# Substitutions in a nanobody against a bacterial deazaflavin-dependent oxidoreductase

The target is a bacterial deazaflavin-dependent oxidoreductase of the nitroreductase family.

Target sequence: MRMTNQTIHQHTGDDFCYLTTTGRVTGRPHEIEIWFALHENMLYMLSGGREKSDWVKNLQKNPQVRVRFGGETLQGHARIVTDEGEDALARRIVVAKYQPRGTDDLTEWGRTSLAVAVDMAG

Starting nanobody, numbered sequentially along the chain: QVQLQESGGGLVQPGGSLRLSCSASGSNFDELKMGWYRQALGKQRELVANIFSSGSTKYIDSVKGRFTISRDNAKNMVYLQMNSLKPEDTAVYFCNAVDLNRARYNGPDGYWGQGTQVTVSS

The two are predicted to dock like this:
């Protein structure tokens, strides 16, 4: 059953989503718990390990991913953000969401991480 | 799971130097923010220095210019070089690791070592 964009937007406040990528070596699904920010139909995440992170390596080989919000699972198409304006947006909204939720200063992490977008086909 | 082990503490005279080491195991080290905290007798644990996955560093004012945090991602090691030590630097020093993508605000965030004692006394 497909989820609507309205249903996705009910989850903008959630602390985590659960991203499933396909293992680049094994071909098996790998799910991780991760911070996210939602803007329109685009899901944004940051990778502190950049292209060295396993989840980034996986999605570079197979960009078809699944994202779970609570009990809802959606298909998506993942990509590394290359557009300068989109990159700035992604970093801004992820940091803005999480900076007030904890005590860590996210400025350097936000500045130096790799932005990844997931286009939600909803 | 991240497991942290500190070493390098000891007794030194004022003006002396020590180098603390922290080995990390069982994790994707490159993604972690690493840090050193200290706790003097009868006081709360306080931040000393952070080093982000990018290599960027931050220090509290009282140690700037005297302490240097560094990391070796190939060896999964983080270091704290402490120069020009003062009696007020006496504390148990703890290594800390946080995956900022996955920090939980309402539970135990990050991983902690057992601590290593640094005593600066003439």

Every structure and binding outcome described here comes from computational prediction rather than measurement.

## 1. R104->L

Putting R104->L into CDR3 of the starting nanobody leaves predicted affinity essentially unchanged. The arginine lies against target F16 and forms a salt bridge with target E33. Leucine cannot keep that bridge, but it stays on F16 and also reaches target D15 and Y98. Nearby, binder Y105 gains a hydrogen bond to D15, while binder A103 loses its packing against target W35. The new contacts may roughly offset the lost ones. The starting sequence remains the working design.

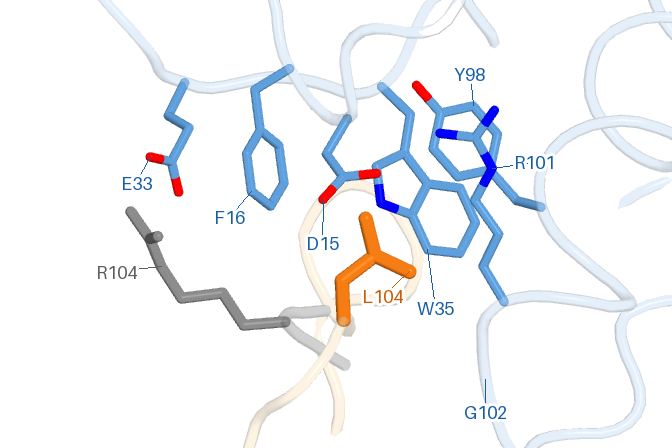
R104->L near target D15, F16, E33 and Y98, with the old side chain in gray, the new one in orange and target residues in blue. Dashes in these pictures mark polar contacts in a single prediction; only those that persist from model to model count as bonds in the text.

## 2. L100->N

With L100->N, also in CDR3, the design ranks lower. The original leucine nestles against target D104, L106 and W109, the last two offering a hydrophobic surface that suits it well. The asparagine design yields no reliable binding arrangement, so there are no new contacts to compare. A reasonable inference is that a polar amide is a poor partner for this patch, and L100 stays.

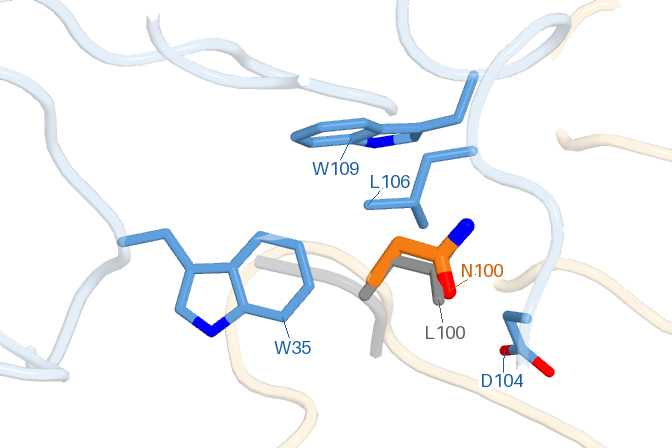
L100->N with target W35, D104, L106 and W109.

## 3. L100->M

L100->M is predicted to be tolerated, with no clear gain. Methionine keeps the contact with target W109 but gives up those with D104 and L106. Elsewhere, binder D30 comes to rest against target K52, and binder S54 loses its hydrogen bond to target T112. Set beside asparagine, this suggests that nonpolar character matters more at position 100 than the exact shape of leucine. The working design does not change.

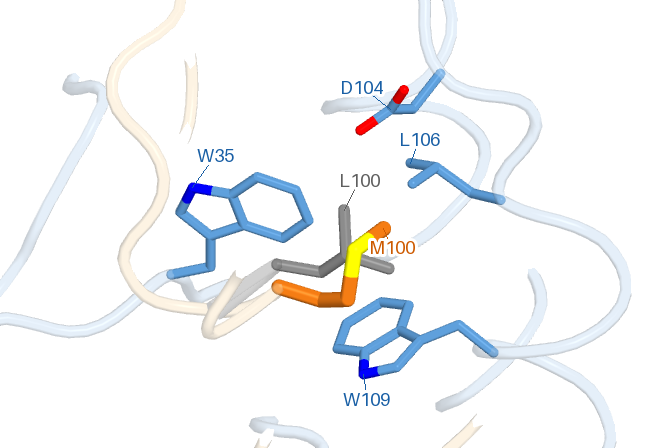
L100->M beside target D104, L106 and W109.

## 4. A103->V

The CDR3 substitution A103->V ranks about level with the working design. Both alanine and valine touch target W35 and hydrogen-bond to it through their own backbone. That bond needs no particular side chain, and valine's extra methyl groups find no new partner. There seems to be room for a little more bulk but no reward for it, so alanine is retained.

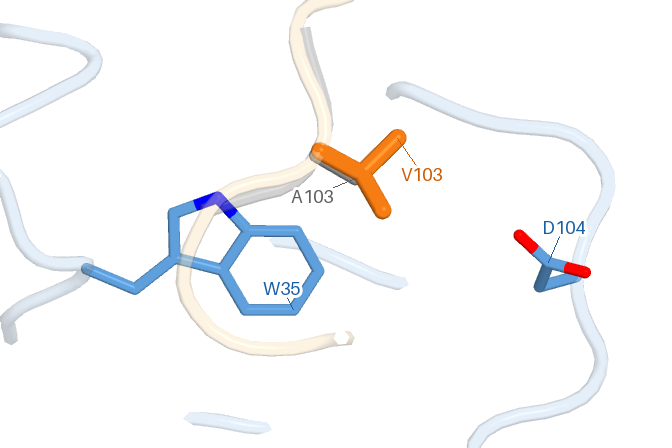
A103->V next to target W35 and D104.

## 5. R104->M

By the model, the R104->M design is about as likely to bind as the working design. Methionine lies along target D15 and F16, and the arginine's salt bridge to target E33 disappears. Arginine, leucine and methionine all have aliphatic carbons to lay against the F16 ring, which may explain why they perform alike. The salt bridge appears replaceable, though nothing is gained by replacing it, and R104 stays.

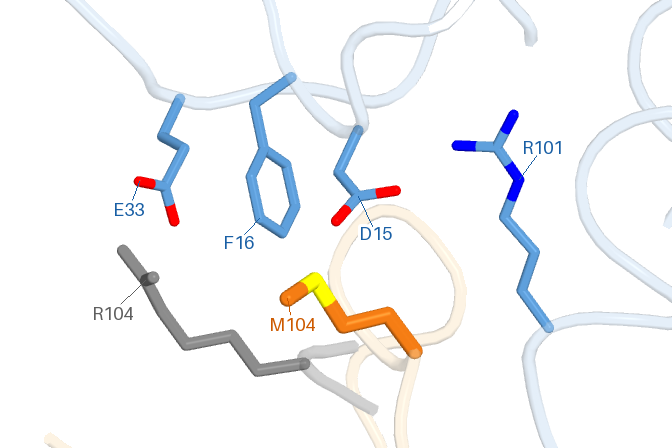
R104->M with target D15, F16, E33 and R101.

## 6. Y105->I

Predicted affinity holds roughly steady with Y105->I in CDR3. The tyrosine touches target W35, R101 and G102, whereas isoleucine keeps R101 and trades the others for target D15 and Y98. The design also loses the hydrogen bond from binder S54 to target T112 and the packing of binder A103 against W35. Since all this has little net effect, the aromatic ring seems dispensable. The substitution is not carried forward.

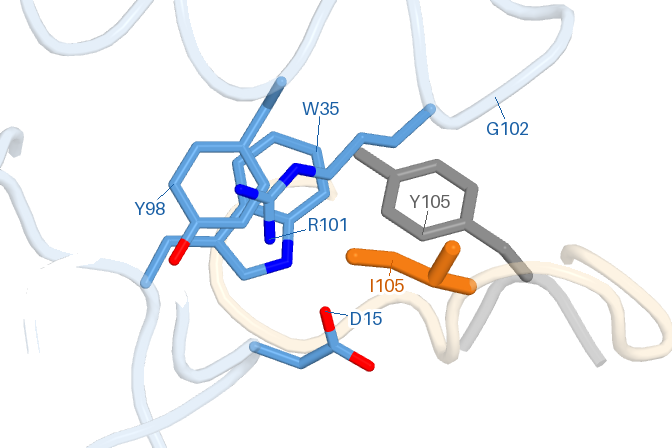
Y105->I among target D15, W35, Y98, R101 and G102.

## 7. Y105->L

Y105->L makes no appreciable difference to the ranking. Leucine sits against target D15 and R101, letting go of the tyrosine's contacts with W35 and G102. Both aliphatic replacements therefore reach D15, an acidic residue whose charge neither can complement. Exchanging one largely nonpolar side chain for another appears to achieve little here, and the starting sequence is still the working design.

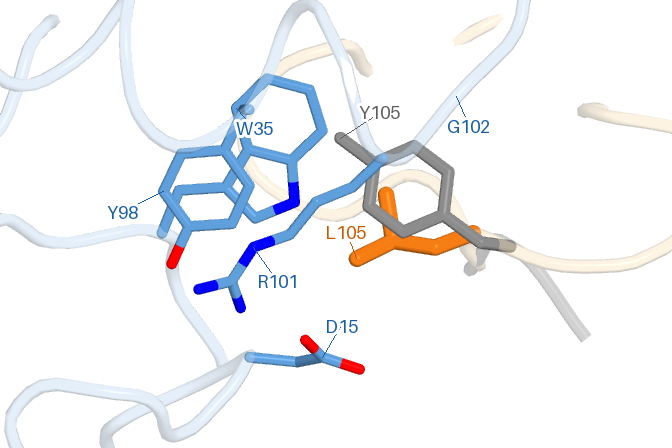
The Y105->L site, showing target D15, W35, Y98, R101 and G102.

## 8. F52->L

The design carrying F52->L in CDR2 is expected to be a stronger binder. Leucine rests on the same helical target residues as phenylalanine, E108 and W109. Binder D30 picks up a contact with target K52, while binder S54 and S56 lose their hydrogen bonds to target T112 and E108, respectively.

These contacts do not readily explain the gain. Perhaps the smaller, nonplanar side chain fits the helix surface more comfortably while remaining hydrophobic enough for W109. L52 enters the working design.

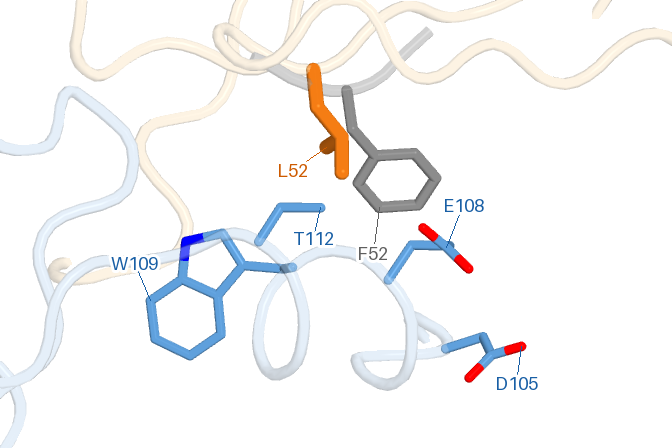
F52->L facing target D105, E108, W109 and T112.

## 9. D30->Y

Predicted affinity rises with D30->Y in CDR1. The aspartate touches target K52 without forming a salt bridge. Tyrosine keeps that contact and adds a backbone-to-backbone hydrogen bond with target G49. In exchange, binder S53 loses its hydrogen bond to the backbone of target G48, and binder K58 loses a salt bridge with target D105.

An aromatic ring offers a broad surface for the long lysine side chain, which may count for more here than an opposite charge. The working design now carries Y30 and L52.

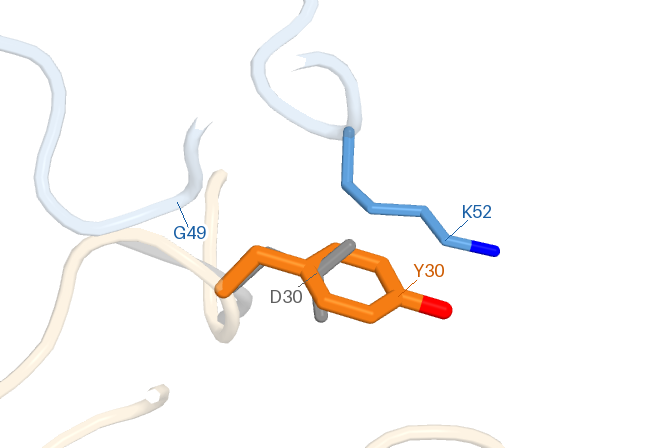
D30->Y alongside target G49 and K52.

## 10. V98->R

V98->R in CDR3 is predicted to be tolerated but not advantageous. Valine only grazes target D104, while the longer arginine lies against it and forms a salt bridge. Meanwhile, binder N101 loses its backbone hydrogen bond to target W35. That loss, or the cost of stripping water from the charged groups, could cancel the benefit of the new pair. The working design keeps V98.

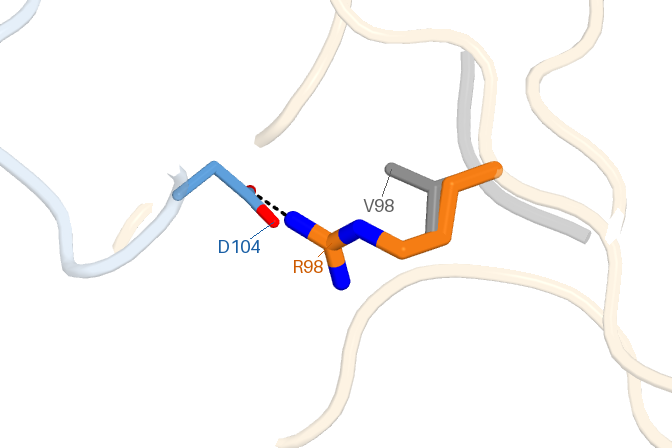
V98->R and target D104.

## 11. L52->N

L52->N is predicted to be damaging. Where leucine sits firmly against target E108 and W109, asparagine makes only glancing contact with them, and the backbone hydrogen bond from binder N101 to target W35 is lost as well. Asparagine is not much smaller than leucine but is far more polar. Taken with phenylalanine, this suggests that a reduction in size helps only if the side chain stays hydrophobic. L52 is kept.

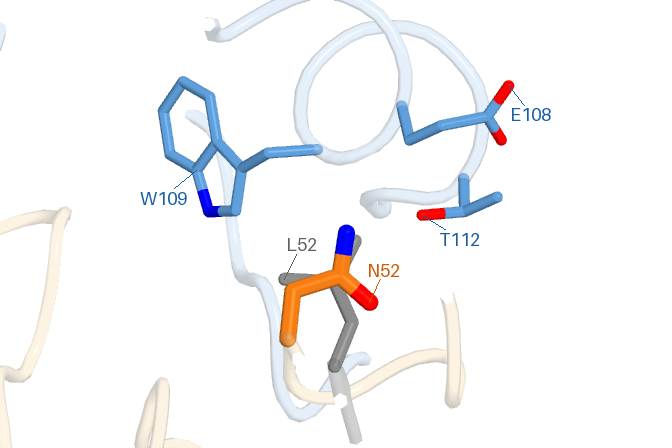
L52->N opposite target E108, W109 and T112.

## 12. E31->V

With E31->V in CDR1, the nanobody is much less likely to bind, by the model. In the working design, the glutamate leans on target S53 and hydrogen-bonds to both that serine and target W55. The valine design has no dependable modelled placement, so its contacts cannot be read. A valine side chain cannot accept hydrogen bonds, making the loss of this polar anchor a plausible cause. The substitution is dropped.

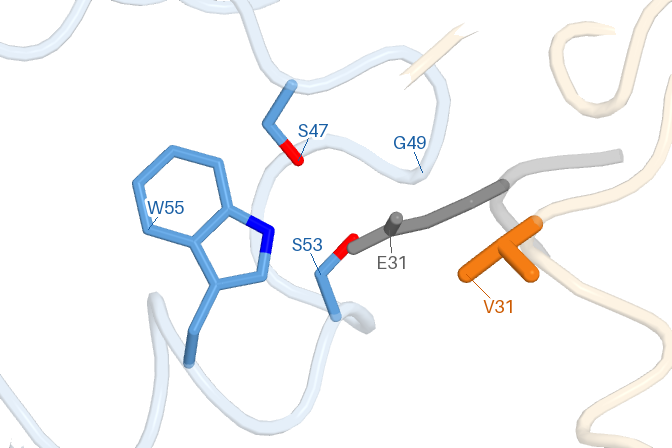
E31->V with target S47, G49, S53 and W55.

## 13. L100->E

Predicted affinity falls sharply with L100->E. Glutamate still touches target W109 and hydrogen-bonds to it through the binder backbone, but leucine's contacts with target D104 and L106 are gone. Binder N101 also loses contact with W109. Binder S53 gains hydrogen bonds to the backbone of target G48 and G49, and binder R102 swaps its hydrogen bond to the backbone of target E33 for a salt bridge with that residue.

The added polar contacts do not rescue the design. A carboxylate is probably costly beside a hydrophobic patch and the acidic D104, which agrees with asparagine faring poorly and methionine being tolerated. L100 remains.

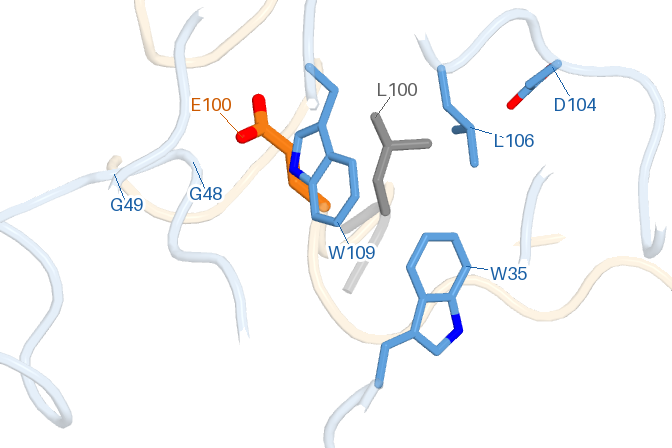
L100->E shown with target W35, D104, L106 and W109.

## 14. V98->R/Y105->R

The CDR3 combination V98->R/Y105->R ranks higher than the working design. Binder R98 again turns a marginal contact with target D104 into a salt bridge. At position 105, tyrosine had been touching target R101 and G102. Arginine now lies against target D15 and R101 and forms a salt bridge with D15, despite bringing its positive charge close to that of R101. Binder N101 again loses its backbone hydrogen bond to target W35.

Unlike isoleucine or leucine, R105 can complement the charge on D15. V98->R alone made no clear difference, but Y105->R is not tested alone, so the gain could come from R105 or require both arginines. Both join the working design.

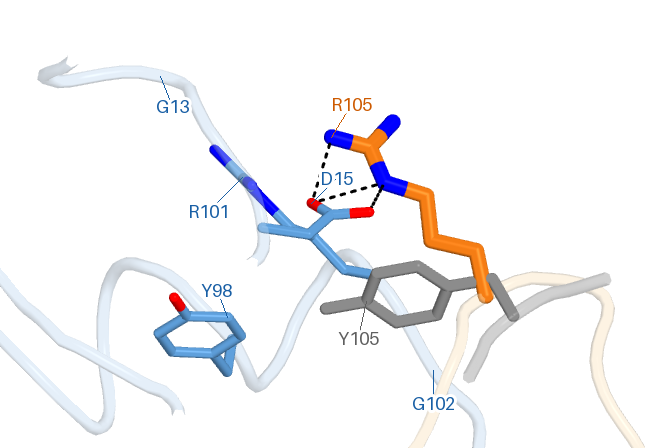
The Y105->R substitution with target G13, D15, Y98, R101 and G102.

## 15. Y30->Q/E31->V

Pairing Y30->Q/E31->V in CDR1 gives a design expected to be a much weaker binder. Glutamine still touches target K52, as tyrosine did. Valine sits against target G49 and S53 but makes none of the glutamate's hydrogen bonds to target S53 and W55, so simply occupying the site seems insufficient. E31->V was already very damaging alone in an earlier working design and is the likelier cause, although the effect of Y30->Q cannot be separated out. Neither is kept.

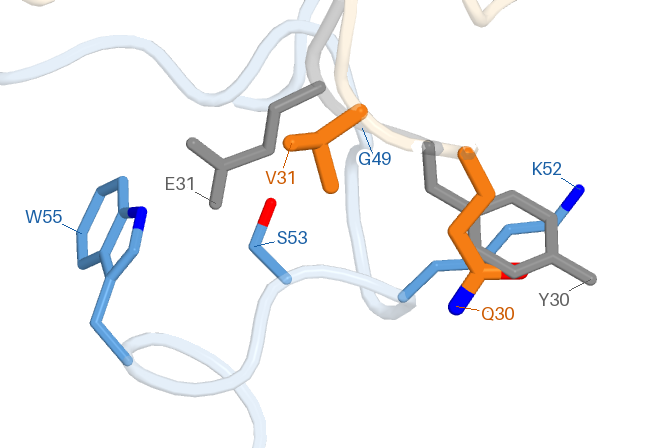
Y30->Q/E31->V near target G49, K52, S53 and W55.

## 16. E31->D

E31->D is predicted to be advantageous. Aspartate preserves the hydrogen bond to target S53 while giving up the glutamate's packing against that serine and its bond to target W55. Binder N28, also in CDR1, gains hydrogen bonds to target D54 and the backbone of target K52.

The shorter side chain may let the loop settle so that N28 can engage. Compared with valine, the result suggests that the important feature is an acceptor for S53, while the W55 bond is optional. D31 is carried forward.

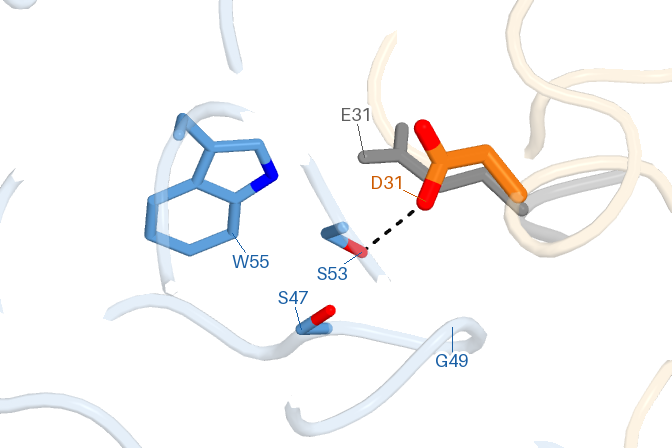
E31->D beside target S47, G49, S53 and W55.

## What the predictions favor

The best design overall carries D30->Y/E31->D/F52->L/V98->R/Y105->R. It ranks far higher than the starting nanobody, and its interface is predicted with confidence.

Final nanobody: QVQLQESGGGLVQPGGSLRLSCSASGSNFYDLKMGWYRQALGKQRELVANILSSGSTKYIDSVKGRFTISRDNAKNMVYLQMNSLKPEDTAVYFCNARDLNRARRNGPDGYWGQGTQVTVSS

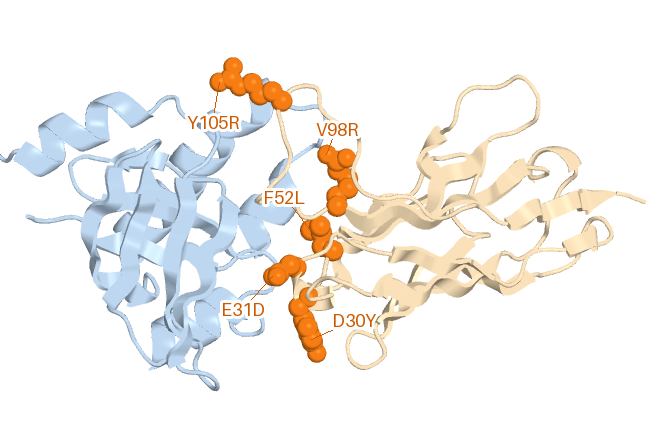
The final complex, with the target in pale blue, the binder in pale orange and the side chains that differ from the start as orange spheres.

The predictions favor hydrophobic side chains around target W109. Leucine does best at binder position 52, and leucine or methionine suits position 100. In CDR1, they favor a short acidic residue at 31 to hydrogen-bond with target S53, tyrosine at 30 against target K52, and N28 bonding to target K52 and D54.

Positive charges suit the target's acidic residues. In the final model, binder K33 and R98 pair with target D104, K58 with D105, R104 with E33, and R105 with D15. A salt bridge does not guarantee a predicted gain, however: R98 alone adds little, and leucine or methionine can stand in for R104 against target F16. Binder N101 and A103 hold target W35 through backbone hydrogen bonds, and position 103 accepts alanine or valine.

The substitutions to avoid, by the model, are asparagine at 52 or 100, glutamate at 100 and valine at 31. These put polar groups against the hydrophobic W109 patch or take away the hydrogen-bond partner of target S53.